User: The target is a DUF192 domain-containing protein from a Myxococcales bacterium.

Its sequence, possibly a single domain, is: MRSLILLSLLLATPCQPSISFEGKAQTHRIQVDVARTPKQREQGLMFVEDLSKDQGMWFVFNNEQMRQFWMKNTLIPLDIIFVNSKLKVINIVHRAQPKTLTPRRSKAPAQYVLELLGGQAKRRGLKAGTLLSTCGLASP

The starting design is an 80-residue minibinder: MTAKEAKKKIAEILSKDKYYTALDFLEGLVVLEDSGLSLEEKIDVANEVEKEVSAQKKSPDFSLVDAVITVAEENKKEEQ

Modelled complex:
Amino acid sequence: MRSLILLSLLLATPCQPSISFEGKAQTHRIQVDVARTPKQREQGLMFVEDLSKDQGMWFVFNNEQMRQFWMKNTLIPLDIIFVNSKLKVINIVHRAQPKTLTPRRSKAPAQYVLELLGGQAKRRGLKAGTLLSTCGLASP
Amino acid sequence: MTAKEAKKKIAEILSKDKYYTALDFLEGLVVLEDSGLSLEEKIDVANEVEKEVSAQKKSPDFSLVDAVITVAEENKKEEQ
Repeated sequence: MRSLILLSLLLATPCQPSISFEGKAQTHRIQVDVARTPKQREQGLMFVEDLSKDQGMWFVFNNEQMRQFWMKNTLIPLDIIFVNSKLKVINIVHRAQPKTLTPRRSKAPAQYVLELLGGQAKRRGLKAGTLLSTCGLASP
Repeated sequence: MTAKEAKKKIAEILSKDKYYTALDFLEGLVVLEDSGLSLEEKIDVANEVEKEVSAQKKSPDFSLVDAVITVAEENKKEEQ
């Protein structure tokens, strides 16, 4: 039953929810869970013990504002990537340390945040100014 | 910013609904971290705000005072 449900979803949807961008030598694609509601955004990746290099979380806000994130109850290091309404990367906090509360901040108003396993942004050449593409994601 | 101004701003953030969220709490912490207040003043403001909000609402697992102290400790470790 679980396998048949997954197959049906793939056939009915052109792509799984994902974020992609051009690296130096290849296109990178990250499968994402989406946090849209206040409760989903508050939960984030708290208590998650395992995140693959090809997985992340995409946070969607209703407006473009200065954003702050922390690592409260977060057990693995994360790259925190702030993204504006035009899907352009503003800045990246690399390898935020687990369980720390010091706020990590966007340097300009952000409408989205992407969280990756710590170190993946650097390995894939993701940087300020990178333009992201979405697939299988609704607009805010 | 003065302690009074910081207290008012944080109280508004934390009082707009029946309960406050982790993001509201983080927003209040950022007000203190950007205030220019000393650590002692930040702790005093956090105590006053939490006492007022807790008397009206209850939000488990969030302490602004603890967060202020923790951030100060984290900043001290990074300087060492």

Where does it sit?

Reply: Against the target's helical R41 and E42 and two loop stretches, Q68 to K72 and K99 to R105. Binder helix 2 lies across W70 and P103, and helix 4 meets L101 and T102. All structures and outcomes here come from computer prediction, not from measurement.

User: The first trial changes A to T at position 22 and T to Q at position 70. What happens?

Reply: The modelled interface improves, making this the current lead. In helix 2, T22 keeps a backbone hydrogen bond to the target's E42, adds another and touches K72. In helix 4, the longer Q70 still rests on target L101 and now hydrogen-bonds to K99's backbone. This trial alone cannot divide the credit.

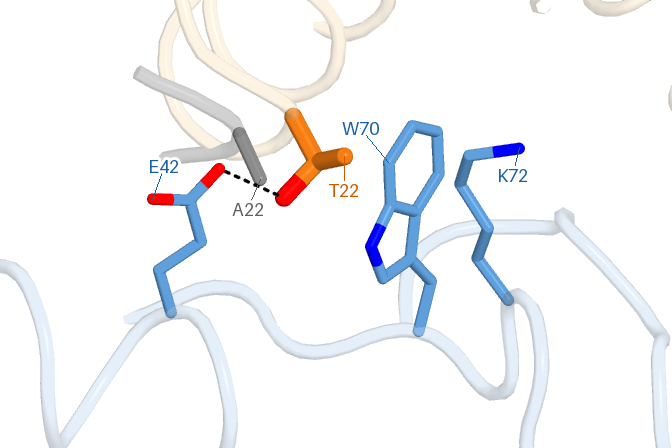
A to T at position 22 beside target E42, W70 and K72, with the old side chain gray, the new orange and target residues blue. Here and below, any dashes link polar atoms that lie close in one sampled model; the discussion ignores those that don't recur across predictions.

User: What about L to M at position 26 with F to Y at position 62?

Reply: The pair is predicted to impair binding. M26 keeps leucine's contacts with target Q68, F69 and W70 but loses P103, while the loop residue Y62 touches K72 as phenylalanine does. Binder T22 also loses its backbone bond to E42. Either mutation could be responsible.

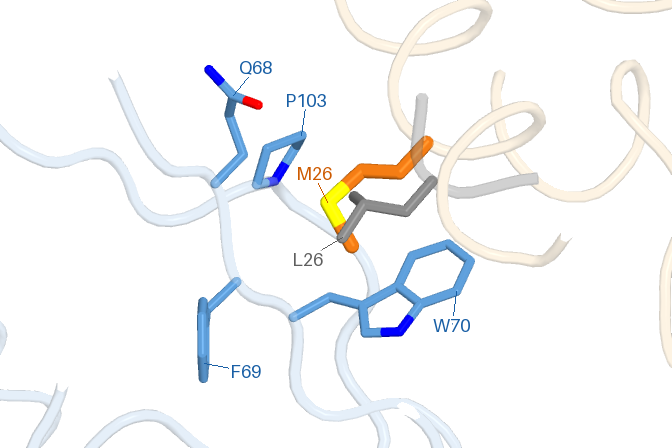
L to M at position 26, with target Q68, F69, W70 and P103.

User: And T to Q at position 22?

Reply: The prediction is essentially unchanged, so threonine stays. Glutamine keeps the backbone bond to target E42 and the contact with K72. It gives up threonine's additional hydrogen bond, apparently at little cost.

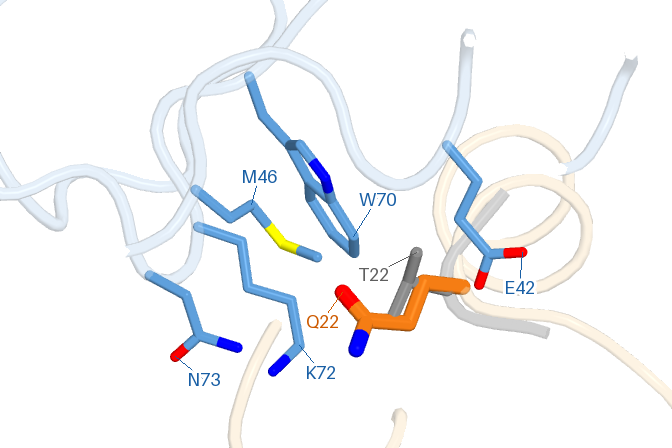
T to Q at position 22 near target E42, W70 and K72.

User: How does L to P at position 29 fare?

Reply: It is far less likely to bind, by the model. Leucine lies against target W70 and P103, and with proline no reliable arrangement emerges. Proline lacks a backbone amide hydrogen and probably disrupts helix 2.

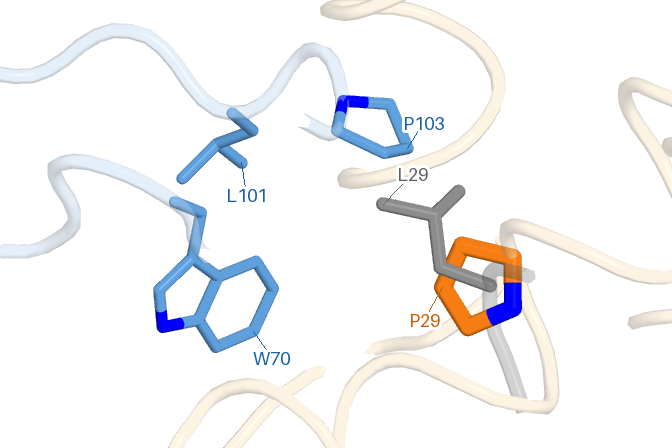
L to P at position 29, with target W70, L101 and P103.

User: Suppose we go back from T to A at position 22?

Reply: It comes out about level, and the current lead stands. Alanine retains the backbone bond to target E42 without the extra bond or the K72 contact. Since this variant differs from the start only by binder Q70, that glutamine probably explains the first trial's gain.

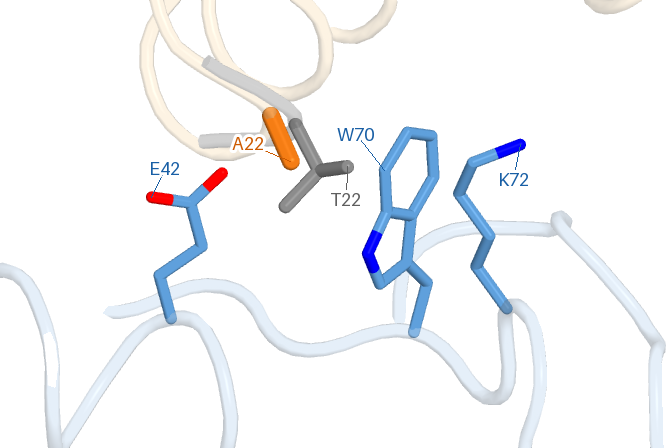
T to A at position 22 beside target E42, W70 and K72.

User: What does L to W at position 29 do?

Reply: The modelled interface deteriorates sharply, and the binder's placement becomes uncertain. Tryptophan is hydrophobic too, but may be too bulky for leucine's space beside target W70 and P103.

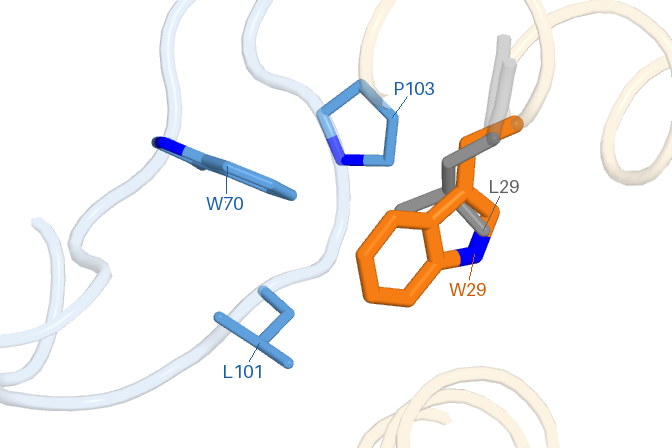
L to W at position 29, with target W70, L101 and P103.

User: Over in helix 4, what about E to S at position 74?

Reply: The design is predicted to bind much more weakly. Glutamate rests against target T100 and hydrogen-bonds to the backbone of L101 and T102, as well as T102's side chain. Serine, seemingly too short for this network, only grazes T102, and binder V71 loses contact with that residue.

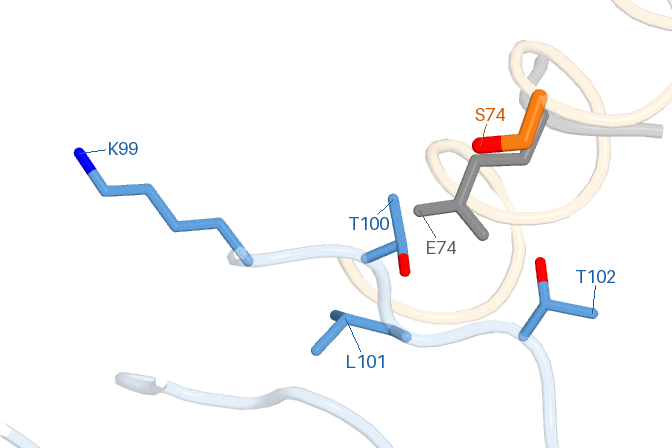
E to S at position 74 beside the target's K99 to T102 loop.

User: And Q to F at position 70?

Reply: That comes out behind in the prediction. Phenylalanine still meets target L101, but its ring cannot hydrogen-bond to K99's backbone, and binder V71 slips off T102. Hydrophobic contact alone appears not to replace the amide.

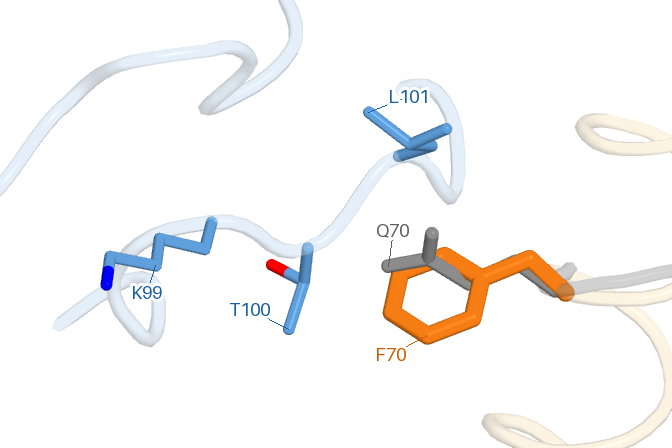
Q to F at position 70, with target K99, T100 and L101.

User: What happens with V to S at position 30 plus E to I at position 74?

Reply: Predicted binding is greatly impaired, with no dependable pose. Serine removes a nonpolar side chain from against target Q68 and P103, while isoleucine cannot make glutamate's bonds to L101 and T102. The latter may suffice, though the effects are not separated.

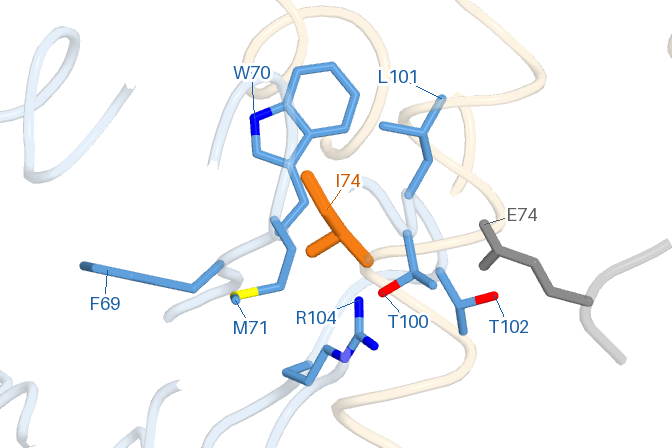
E to I at position 74, laid onto the earlier design's pose, near target T100, L101 and T102.

User: How about Q to W at position 70 with E to H at position 74?

Reply: The pair falls far behind in the prediction, and the model cannot place the binder confidently. Rings replace both flexible polar side chains that bond to the target's K99 to T102 loop. They plausibly fit its backbone poorly, but neither can be blamed individually.

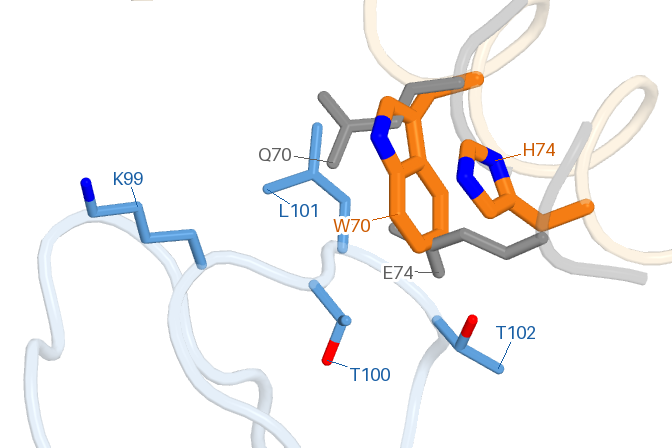
Q to W at position 70 and E to H at position 74, with target K99 to T102.

User: Back in helix 2, what of L to K at position 26?

Reply: By the model, it is less likely to bind. Lysine hydrogen-bonds to the backbone of target Q68 and still touches W70, but loses F69 and P103. Binder L29 leaves P103 too. The new bond seems a poor trade for leucine's nonpolar fit.

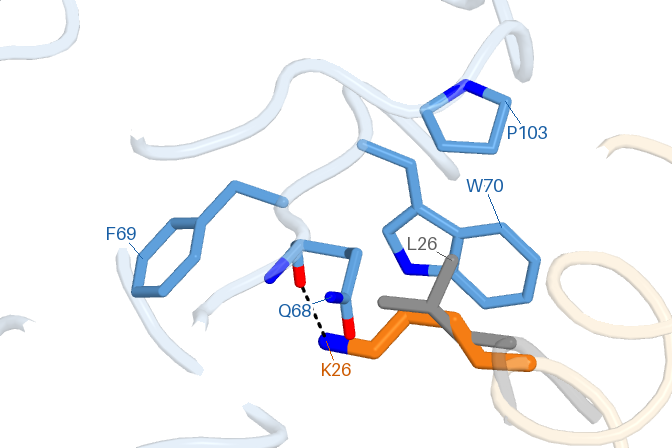
L to K at position 26, with target Q68, F69, W70 and P103.

User: And L to E at position 23 together with L to A at position 26?

Reply: The modelled interface deteriorates. E23 gives up leucine's contact with target E42 and only brushes R41, F61 and R67. Alanine reaches just Q68, abandoning F69, W70 and P103. That lost packing is a plausible cause, though this trial cannot establish it.

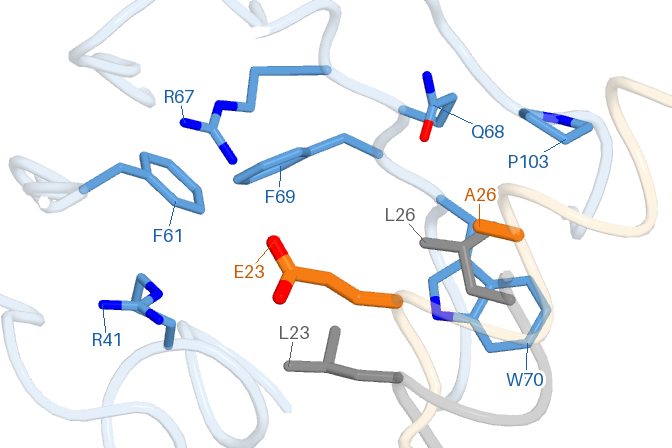
L to E at position 23 and L to A at position 26, near target R41, F61, Q68 and W70.

User: What about L to M at position 26 with L to F at position 29?

Reply: Together they are predicted to impair binding severely. M26 loses target F69 and P103, while F29 keeps P103 but loses W70. The two leucines seem to match this surface better, although each one's share is unknown.

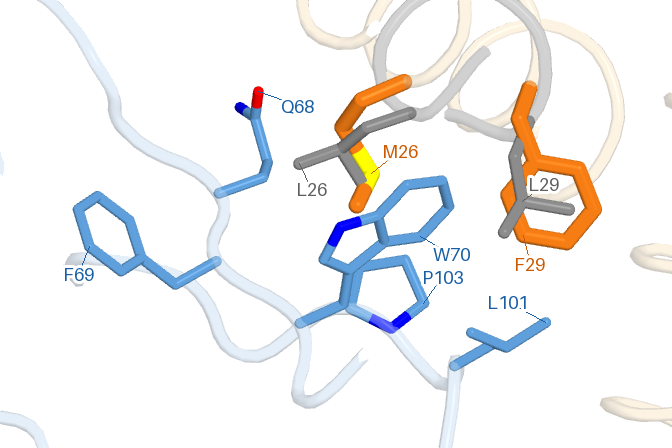
L to M at position 26 and L to F at position 29, with target F69, W70 and P103.

User: What does L to E at position 23 do alone?

Reply: It is predicted to bind much more tightly and becomes the current lead. Where leucine touches the target's acidic E42, glutamate forms a salt bridge with R41 and rests on F61. Binder T22 and F25 gain contact with W70 and V30 with R105, while L29 leaves W70 and T22 loses K72 and its backbone bond to E42. Charge pairing likely drives the gain, and the earlier setback with E23 now points to alanine at position 26.

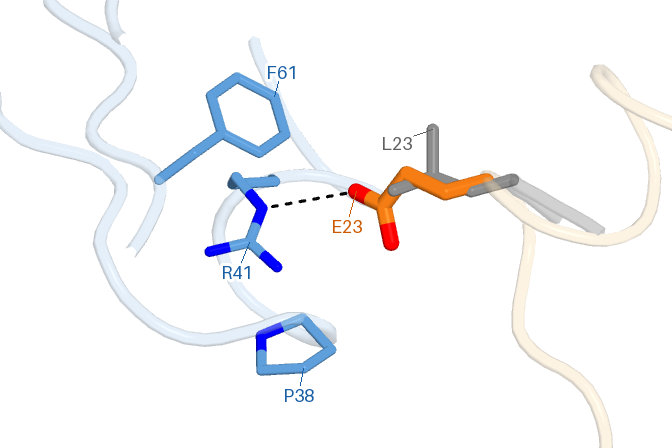
L to E at position 23, the old binder laid onto the new pose, with target P38, R41 and F61.

User: From there, how does T to N at position 22 fare?

Reply: It comes out far behind in the prediction. Asparagine keeps threonine's contacts with target E42 and W70 and even adds a hydrogen bond to K72. Binder E23 loses F61, but the contacts do not really explain so large a drop.

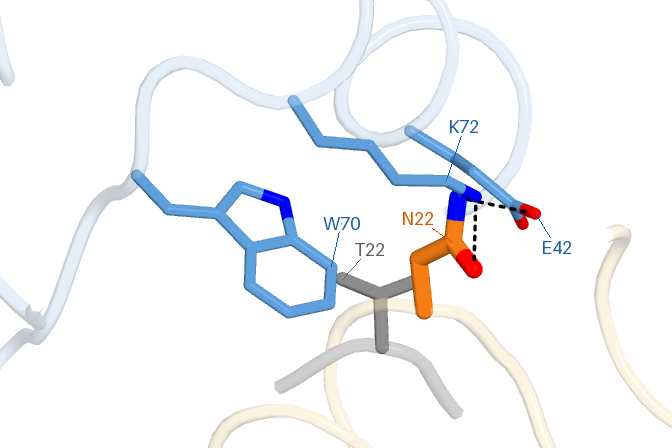
T to N at position 22 beside target E42, W70 and K72.

User: And F to Y at position 62 by itself?

Reply: The modelled interface improves, and this is now the current lead. Phenylalanine scarcely reaches target K72 here, whereas tyrosine lies against both K72 and W70. Binder P60 gains contact with E42 as T22 loses its hydrogen bond there. Closer packing may explain the benefit. The earlier trial with Y62 had M26 and lacked E23, so context could matter.

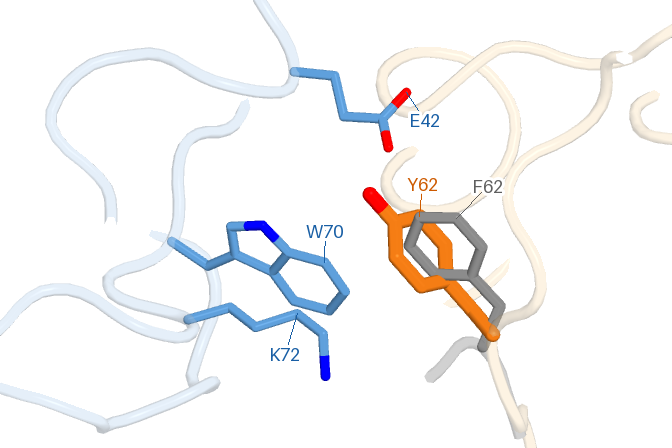
F to Y at position 62, with target E42, W70 and K72.

User: What about T to Q at position 22 with V to L at position 53?

Reply: Predicted binding stays about the same, so neither is kept. Q22 adds a hydrogen bond to target W70 and touches E42, which binder Y62 now bonds to. However, binder T21 and P60 lose P38 and E42 respectively, perhaps offsetting this. Loop position 53 makes no consistent target contact with either residue.

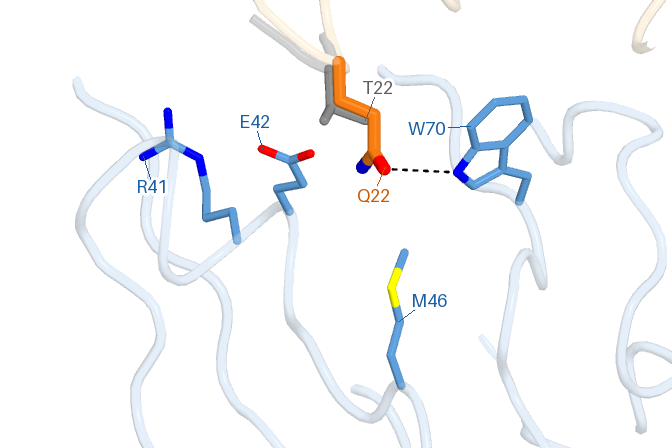
T to Q at position 22 near target R41, E42, M46 and W70.

User: And E to G at position 74?

Reply: The design is predicted to bind more weakly. Without a side chain, it loses glutamate's hold on target T100, L101 and T102, and binder Q70's bond to K99 goes too. As with serine, the loop's hydrogen bonds appear to matter.

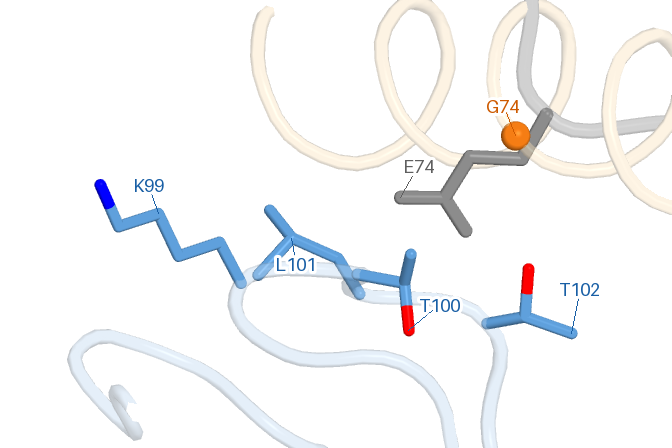
E to G at position 74 beside target K99 to T102.

User: Which design is best overall?

Reply: The one carrying A to T at position 22, L to E at position 23, F to Y at position 62 and T to Q at position 70. It comes out far ahead of the start, with a confidently predicted interface.

Its sequence is: MTAKEAKKKIAEILSKDKYYTTEDFLEGLVVLEDSGLSLEEKIDVANEVEKEVSAQKKSPDYSLVDAVIQVAEENKKEEQ

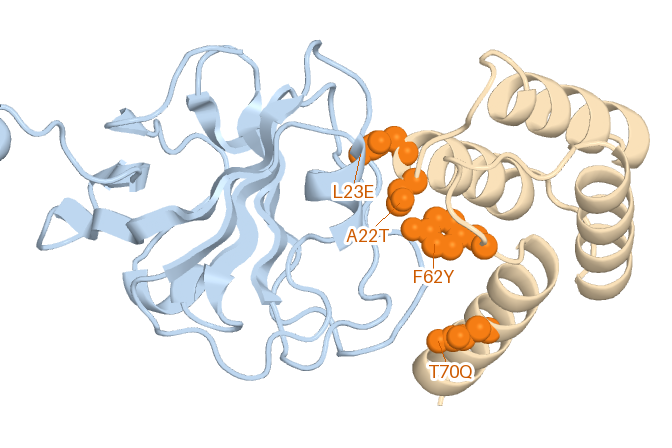
The final complex, with the target pale blue, the binder pale orange and side chains that differ from the start as orange spheres.

User: So what does this target want from a binder?

Reply: The predictions favor a nonpolar center with polar anchors around it. Leucines at binder positions 26 and 29 suit the patch formed by target Q68, F69, W70 and P103, flanked by binder F25 and V30. Glutamate at 23 pairs with target R41, while glutamine at 70 and glutamate at 74 hydrogen-bond to the K99 to T102 loop. With E23 present, tyrosine at 62 fits against target W70 and K72. Binder D34 pairs with target R105, though no trial tests it.

Position 22 accepts threonine, alanine or glutamine in the designs tried, but asparagine is disfavored. The predictions also argue against shrinking or charging position 26, putting proline or a bulky ring at 29, and replacing the polar side chains at 70 and 74 with rings or, at 74, with residues too short to reach the target's loop.